An arginine jutted from a helix at the edge of a patch of leucines and valines, marking this site on an anti-sigma factor antagonist from Actinomycetota. The binder was a nanobody (VHH) of 120 residues. All structures and binding effects described here were computed, and none was measured.

Target sequence: MQLDVQRYARDTCVVLAVLGELDLAGAPRLRQSVVSETATGIRHLVLDLTAVDFIDSTGLGVVVGALRRLRAHDAELSVVCPEQRIRRVFEMCDLDRVFTLHETVDDAVSARESV

Starting binder: QVQLVESGGALVQPGGSLRLSCAASGFTGEVVSMSWYRQAPGKEREWVAAISVLEDKISYEDSVKGRFTISRDDARNTVYLQMNSLKPEDTAVYYCARLDLDDSGVEIYWGQGTQVTVSS

The predicted pose of the binder on its target:
């Protein structure tokens, strides 16, 4: 198992690019990154799952928990998930009705303007 | 033990109305969403309506918009589906689904279903 989280800024957003397997072993790393970013007072966080190879219910829990945390701080979460196999996991749990799953970071960053 | 119990299914004439209930008990996680699904004989289970508790949003499948209304009673831990202007095509077993978040992650739970039959 190897999960990495790479942080970078885009406009007023912070992007967390997630690489590897988002499961029981990897979940704490992403959870910690989200907690740290929320503590800084960001208004828009983007979770980029483009390089995620695997996700299970524990990993989905981190993503849902991130949304809950950001909503509690009146902030926005956007999710980028272009890989159909990974999107399917969200869909099996009805999470595509909770999240808009964007194709690209560019789409996710601009989503604030639409709503 | 966690439990979802649907009730309210019945035989009704076309154009009639029914109110389905889904009572949740024993859950220790936080509710993310509550949904209604249905499965007609010989068909795959299909989504009907959802309340996203986390996003405070309601959504409907196109064929039921304007006829069905999903609502939630937090105090009773119950979700409802008000079904108006029922059609024979609405005949199905209706299932309640609950998506929970706890320390282990997300989990979807299903009820046993309640039969709705729309027939003359």
């Amino acid at each position: 198992m190897q999960l990495d989280v790479q942080r970078y800024a885009r406009d007023t957003c912070v992007v967390l690019a997630v690489l590897g397997e988002l499961d029981l072993a990897g979940a704490p790393r992403l959870r910690q990154s989200v907690v740290s970013e929320t503590a800084t007072g960001i208004r828009h966080l983007v979770l980029d799952l483009t390089a995620v190879d695997f996700i299970d219910s524990t990993g989905l829990g981190v993503v849902v928990g991130a949304l809950r945390r950001l909503r509690a701080h009146d902030a926005e979460l956007s999710v980028v998930c272009p890989e159909q196999r990974i999107r399917r996991v969200f869909e099996m749990c009805d999470l595509d009705r909770v999240f808009t799953l964007h194709e690209t970071v560019d789409d996710a960053v601009s989503a604030r303007e639409s709503v | 033990q966690v439990q979802l119990v649907e009730s309210g299914g019945a035989l009704v004439q076309p154009g009639g109305s029914l109110r389905l209930s889904c009572a949740a008990s024993g859950f220790t996680g936080e509710v993310v969403s509550m949904s209604w699904y249905r499965q007609a004989p010989g068909k795959e289970r299909e989504w009907v309506a959802a309340i996203s508790v986390l996003e405070d949003k309601i959504s409907y499948e196109d064929s039921v918009k304007g006829r069905f209304t999903i609502s939630r009673d937090d105090a009773r831990n119950t979700v409802y589906l008000q079904m108006n202007s029922l059609k024979p095509e609405d005949t199905a077993v209706y299932y309640c689904a609950r998506l929970d978040l706890d320390d282990s992650g997300v989990e979807i739970y299903w009820g046993q279903g309640t039969q709705v039959t729309v027939s003359s």

Numbering runs sequentially along each chain, not by an antibody scheme. In the starting model, the target's arginine, Arg68, formed a salt bridge with binder Glu30 in CDR1. CDR2 lay against target Leu67 and Arg68, CDR3 followed the helix from Ser57 to Val64, and framework residues Tyr37 and Trp47 met target Asp94 and Arg97, respectively. Each step changed the parent, meaning the best binder up to that point.

## Step 1: Ser35 and Val106

The changes were p.Ser35Thr in CDR1 and p.Val106Gly in CDR3. Ser35 had grazed target Asp94, while Val106 had rested on Leu60 and Val64 and shared a backbone-to-backbone hydrogen bond with Ser57. The predicted outcome was a large loss of affinity, and both were discarded. No reliable pose emerged. Glycine may have removed hydrophobic contact and loosened the loop, but the two effects could not be separated.

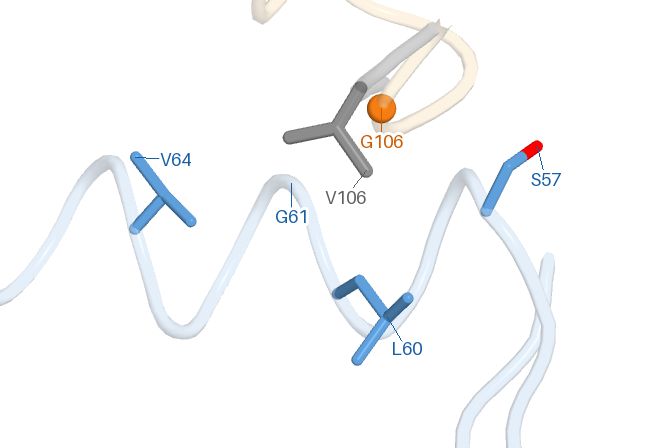
Shown with the variant overlaid on the parent's pose, p.Val106Gly has the old residue in gray, the new in orange, and target Ser57, Leu60, Gly61 and Val64 in blue. Throughout, dashed lines are the polar contacts of just the one model drawn; the description keeps to bonds found in a majority of the models.

## Step 2: Ser35

On its own, p.Ser35Asn replaced the serine at the fringe of target Asp94. The binder was predicted to bind worse, so serine stayed. The variant could not be placed with confidence, which left crowding by the larger amide as only a guess.

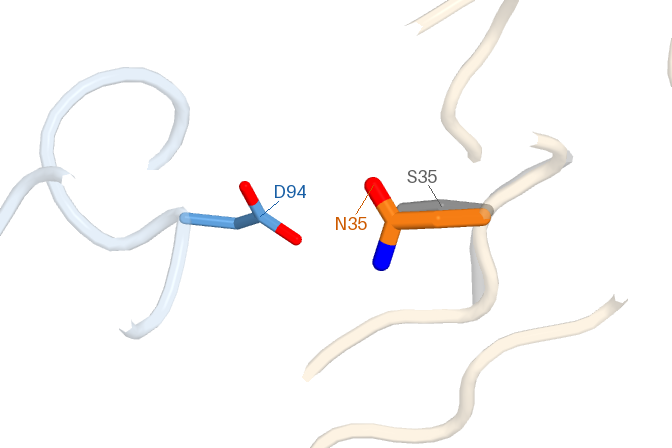
The change p.Ser35Asn is shown with target Asp94.

## Step 3: Val106

The change p.Val106Asn put an amide where valine had met target Leu60 and Val64. Computed affinity moved sharply downward, and the parent stood. There was no trustworthy pose to inspect, but burying a polar group against hydrocarbon would probably strip away its water without supplying new hydrogen bonds.

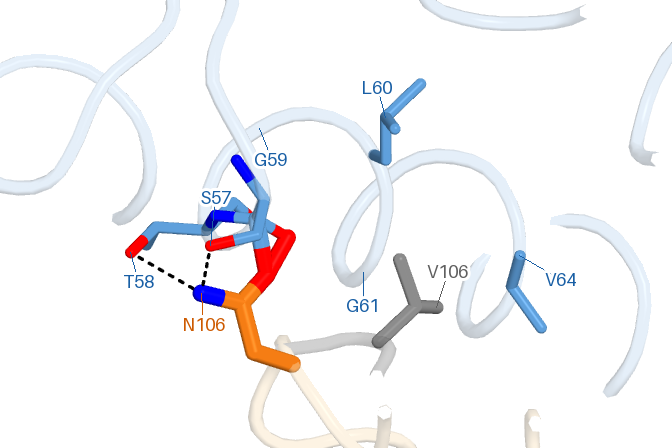
Target Ser57, Thr58, Gly59, Leu60, Gly61 and Val64 are drawn with p.Val106Asn.

## Step 4: Ser52

In CDR2, p.Ser52Asn lengthened a residue that had only just reached target Val98. Predicted engagement was enhanced, and this became the parent. Asn52 leaned on Val98 and hydrogen-bonded to its backbone, so the extra reach likely gave the side chain a partner that serine had missed.

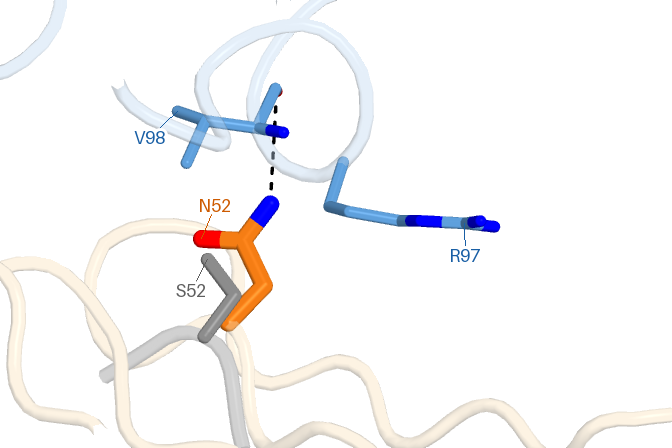
The change p.Ser52Asn is shown with target Arg97 and Val98.

## Step 5: Ser33 and Ile108

This step paired p.Ser33Leu in CDR1 with p.Ile108Tyr in CDR3. Ser33 had brushed target Asp94 and Val98, and Ile108 had brushed Cys93 and Asp94. The prediction was a large gain of affinity, and both were carried forward.

Leu33 settled against target Asp94, Arg97 and Val98. Tyr108 covered Cys93 and Asp94 and hydrogen-bonded to the latter, while binder Val106 added packing against Ser57. Both larger side chains seemed to fill underused space, although neither was tested alone.

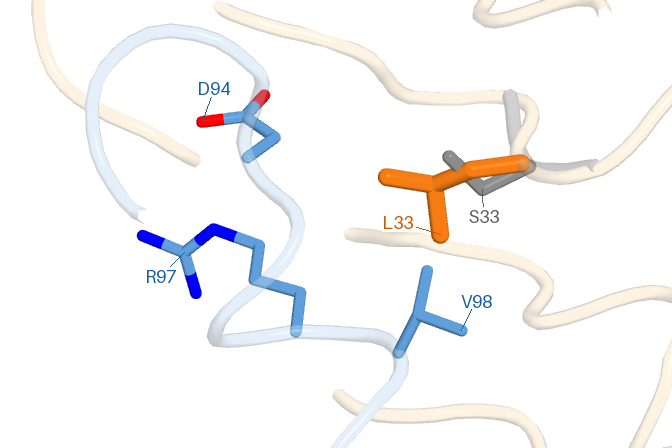
Target Asp94, Arg97 and Val98 are drawn with p.Ser33Leu.

## Step 6: Val106

With p.Val106Ser, a small polar residue replaced the valine seated on target Ser57, Leu60 and Val64. The binder was expected to bind far worse, and valine was retained. Ser106 kept only a faint touch on Ser57, the pose shifted, and hydrogen bonds from binder Ser104 to Thr58 and from Tyr108 to Asp94 disappeared. Together with the asparagine result, this suggested that valine's hydrophobic fit held much of CDR3 in place.

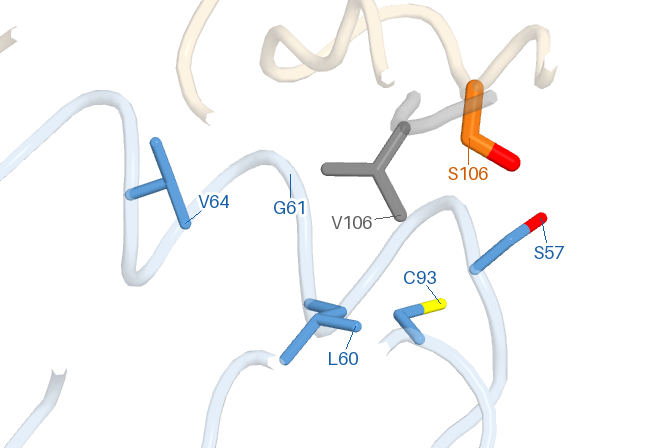
The change p.Val106Ser is shown with target Ser57, Leu60, Gly61, Val64 and Cys93.

## Step 7: Leu101

In CDR3, p.Leu101Trp enlarged a residue lying on target Gly61 and Val64. Modelled affinity hardly moved, so leucine stayed. Trp101 kept those contacts, reached Gly65 and Arg68, and hydrogen-bonded to the Gly61 backbone. The contacts did not explain why this wider footprint brought no clear benefit.

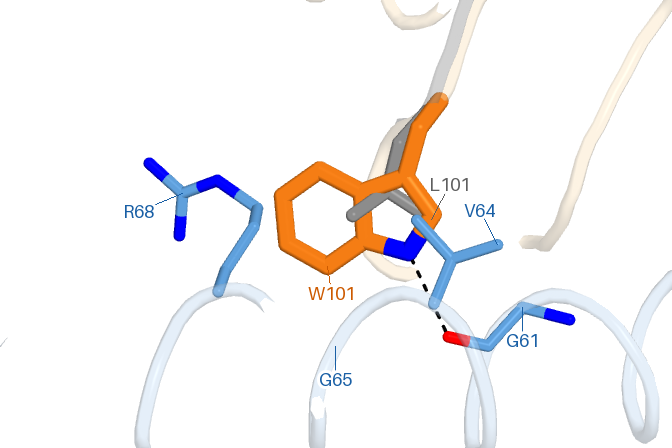
Target Gly61, Val64, Gly65 and Arg68 are drawn with p.Leu101Trp.

## Step 8: Ser104

The change p.Ser104Asp added a charge at a CDR3 position that had made a backbone hydrogen bond to target Thr58. Predicted engagement was roughly preserved, and the parent was kept. The same bond persisted, probably because it did not depend on the side chain.

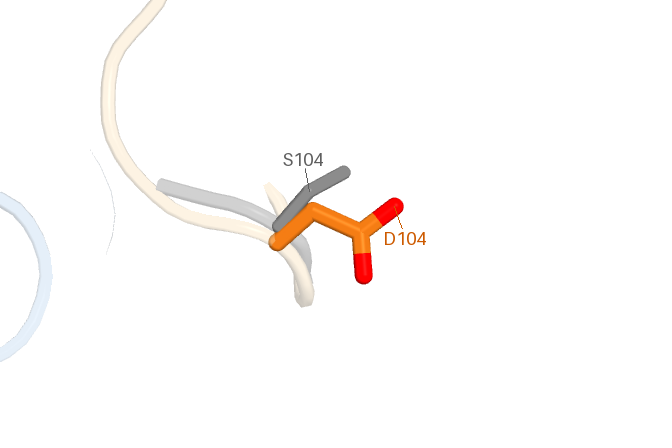
The change p.Ser104Asp is shown with no target residue near enough to draw.

## Step 9: Leu101 and Tyr108

Here p.Leu101Phe accompanied p.Tyr108Trp. Leucine had contacted target Gly61 and Val64, and tyrosine Cys93 and Asp94. The computed outcome was a loss of affinity, and neither was adopted.

Phe101 met target Val64, Gly65 and Arg68, while Trp108 hydrogen-bonded to the Cys93 backbone instead of Asp94. Binder Val106 also came off Val64. The bulkier rings may have disturbed the seating of CDR3, with either one potentially responsible.

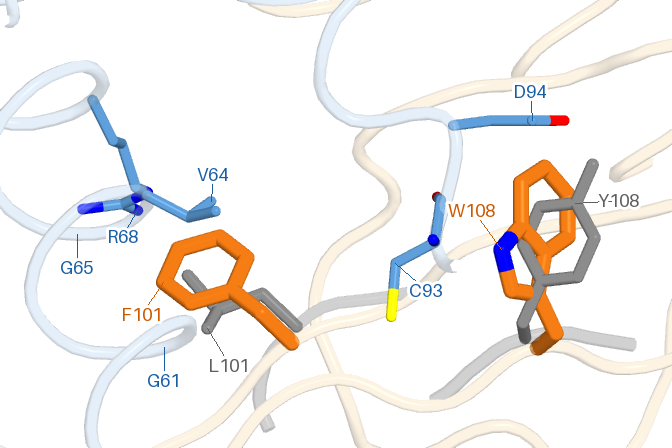
The changes p.Leu101Phe and p.Tyr108Trp are shown with target Gly61, Val64, Gly65, Arg68, Cys93 and Asp94.

## Step 10: Leu101, Val106 and Tyr108

This step combined p.Leu101Thr, p.Val106Tyr and p.Tyr108Phe. The first two positions had lined the target helix around Val64, and the third had hydrogen-bonded to Asp94. The variant was predicted to bind far worse and was dropped. No dependable pose resulted. Tyrosine might have overfilled valine's place and phenylalanine lacked a hydroxyl, but no single cause could be assigned.

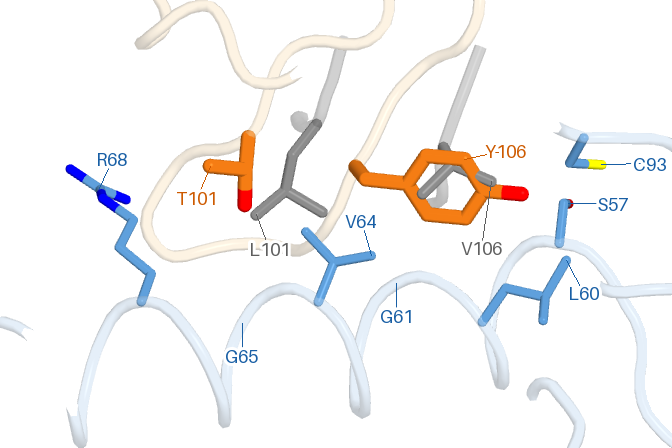
Target Ser57, Leu60, Gly61, Val64, Gly65, Arg68 and Cys93 are drawn with p.Val106Tyr and p.Leu101Thr.

## Step 11: Leu101, Gly105 and Tyr108

CDR3 received p.Leu101Asp, p.Gly105Val and p.Tyr108Leu. Leu101 had covered target Gly61 and Val64, Gly105 had skimmed Ser57, Thr58 and Gly61, and Tyr108 had engaged Cys93 and Asp94. Predicted affinity moved downward, leaving the parent in place.

Asp101 traded its packing for a salt bridge with target Arg68, Val105 stayed peripheral, and Leu108 held only Cys93. The new charge pair apparently did not offset the lost packing and hydrogen bonds.

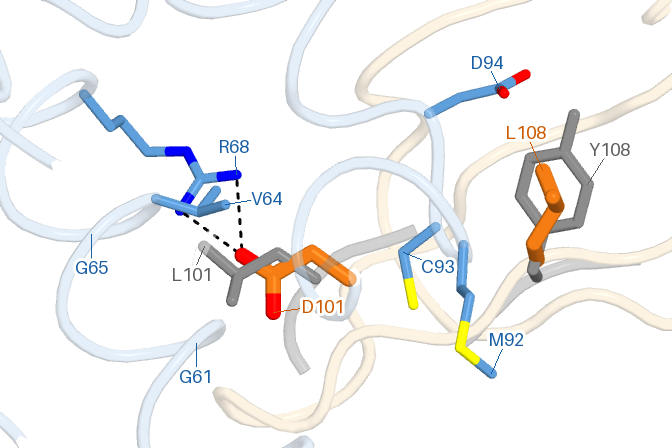
The changes p.Tyr108Leu and p.Leu101Asp are shown with target Gly61, Val64, Gly65, Arg68, Met92, Cys93 and Asp94.

## Step 12: Leu54

In CDR2, p.Leu54Trp replaced a leucine nestled against target Leu67 and Arg68. Modelled engagement was severely impaired, and leucine remained. Trp54 added contact with Val64 and a backbone hydrogen bond to Arg71, but binder Val32 lost Val64 and binder Glu55 lost Leu67. The indole probably made room for itself at its neighbours' expense.

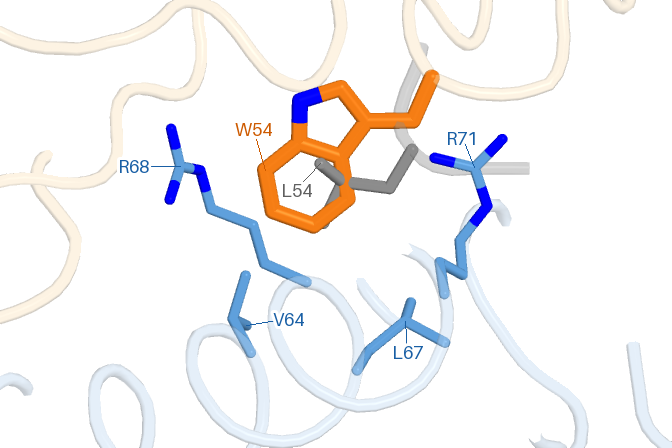
Target Val64, Leu67, Arg68 and Arg71 are drawn with p.Leu54Trp.

## Step 13: Glu55, Leu101 and Gly105

The changes were p.Glu55Ala, p.Leu101Ile and p.Gly105Arg. Glu55 in CDR2 had touched target Leu67 and formed a salt bridge with Arg71, close to the like-charged Glu113. Leu101 had lain on Gly61 and Val64, with Gly105 at the helix's margin. The predicted result was a loss of affinity, and the set was rejected.

Ala55 gave up the packing and salt bridge, Ile101 additionally reached target Arg68, and Arg105 made little contact. Binder Val106 also slipped off Val64, so the cost could have arisen in either loop.

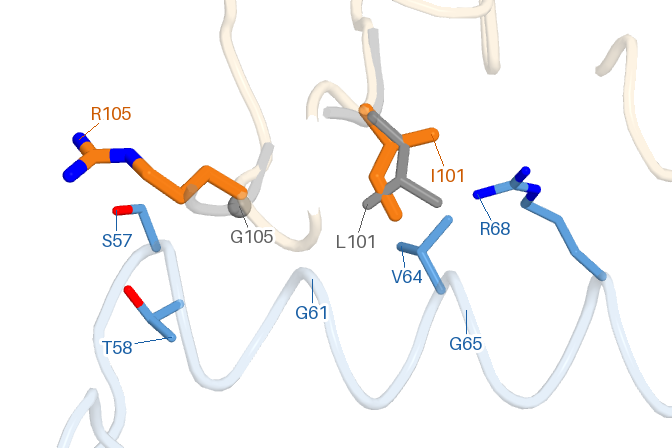
The changes p.Leu101Ile and p.Gly105Arg are shown with target Ser57, Thr58, Gly61, Val64, Gly65 and Arg68.

## Step 14: Glu30, Leu33 and Leu101

This step made p.Glu30Tyr, p.Leu33Asp and p.Leu101Thr. Glu30 had paired with target Arg68, Leu33 had met Asp94, Arg97 and Val98, and Leu101 had met Gly61 and Val64. The binder was expected to bind much worse, and nothing was kept. No convincing pose was found. Losing the salt bridge, placing an acid beside Asp94 and shrinking the hydrophobic surface were all plausible causes.

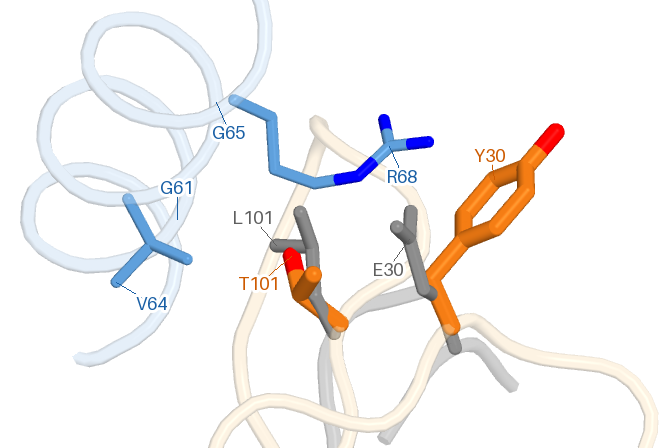
Target Gly61, Val64, Gly65 and Arg68 are drawn with p.Leu101Thr and p.Glu30Tyr.

## Step 15: Asn52, Gly105 and Tyr108

The reversions p.Asn52Ser and p.Tyr108Ile came with p.Gly105Ser. Asn52 and Tyr108 had hydrogen-bonded to target Val98 and Asp94, respectively, while Gly105 had hardly met the helix. Computed affinity fell, so the parent stood.

Both reverted residues made only glancing contact. New hydrogen bonds from binder Ser105 to Ser57 and from binder Ser35 to Asp94 seemingly failed to compensate.

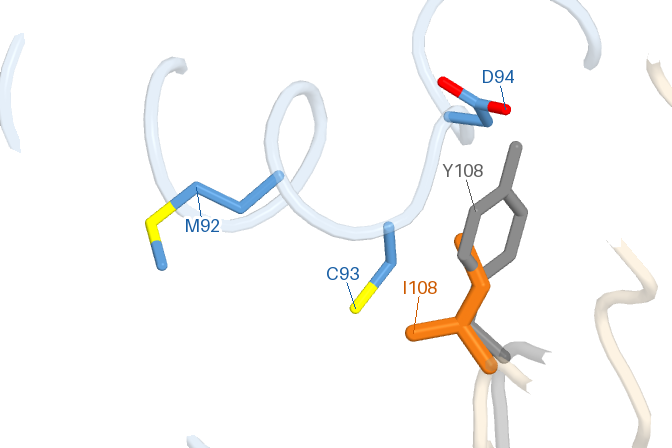
The change p.Tyr108Ile is shown with target Met92, Cys93 and Asp94.

## Step 16: Glu55, Leu99 and Ser104

Here p.Glu55Arg joined the CDR3 changes p.Leu99Val and p.Ser104Gly. Glu55 had contacted target Leu67 and paired with Arg71, Leu99 had rested on Leu95, and Ser104 had bonded through its backbone to Thr58. Predicted engagement was enhanced, and all three were kept.

Arg55 stayed on target Leu67 and hydrogen-bonded to the Leu77 backbone, despite the nearby positive Arg71. Val99 made only light contact, binder Val106 gained packing with Leu95 and lost it with Ser57, and Gly104 retained the Thr58 bond. Arginine's reach or the CDR3 repacking might have helped, but neither was isolated.

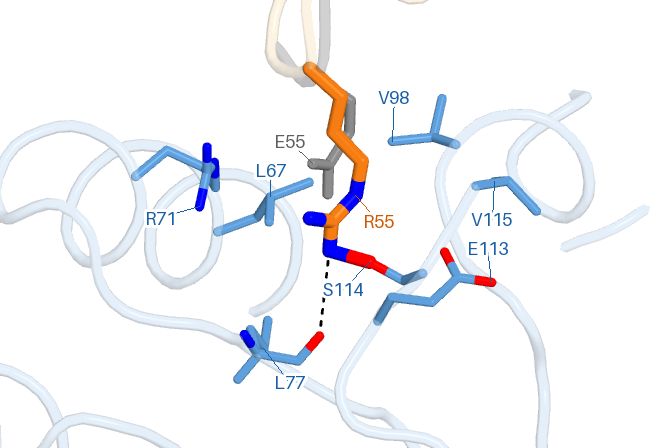
Target Leu67, Arg71, Leu77, Val98, Glu113, Ser114 and Val115 are drawn with p.Glu55Arg.

## The resulting design

The best design came from step 16 and carried p.Ser33Leu, p.Ser52Asn, p.Glu55Arg, p.Leu99Val, p.Ser104Gly and p.Ile108Tyr. It was predicted to bind far better than the start, with a confidently modelled interface.

Final binder: QVQLVESGGALVQPGGSLRLSCAASGFTGEVVLMSWYRQAPGKEREWVAAINVLRDKISYEDSVKGRFTISRDDARNTVYLQMNSLKPEDTAVYYCARVDLDDGGVEYYWGQGTQVTVSS

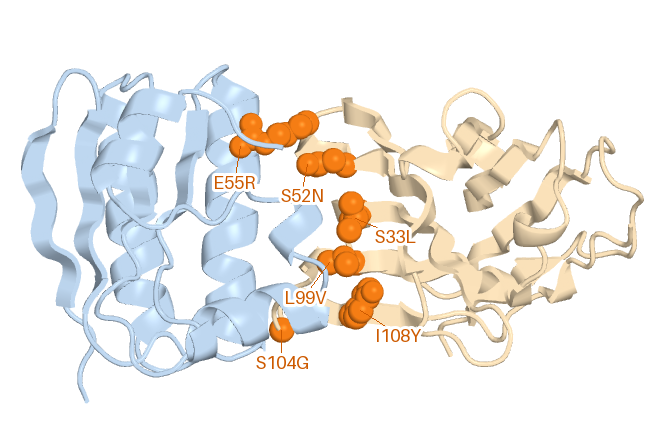
The whole final complex is shown with the target in pale blue, the binder in pale orange, and side chains that differ from the start as orange spheres.

The predictions most clearly favored compact hydrophobic side chains against the target's helical face: binder Val106 on Leu60 and Val64, with its backbone bonded to Ser57, and binder Leu54 on Leu67 and Arg68. Between target Cys93 and Val98, they favored an amide at binder position 52 that reached the backbone, along with the pair of aliphatic Leu33 and aromatic, hydrogen-bonding Tyr108. Binder Glu30, Tyr37 and Trp47 still met Arg68, Asp94 and Arg97 at the end, though their individual worth was untested.

Binder position 104 tolerated different side chains, position 101 accepted leucine or tryptophan, and position 55 reached Leu67 with a long side chain of either charge. The predictions argued against polar residues at 106, tryptophan at 54 and asparagine at 35. Every combination that removed Tyr108 or made position 101 polar also fared worse, and extra contacts were not enough when they came at the cost of existing packing.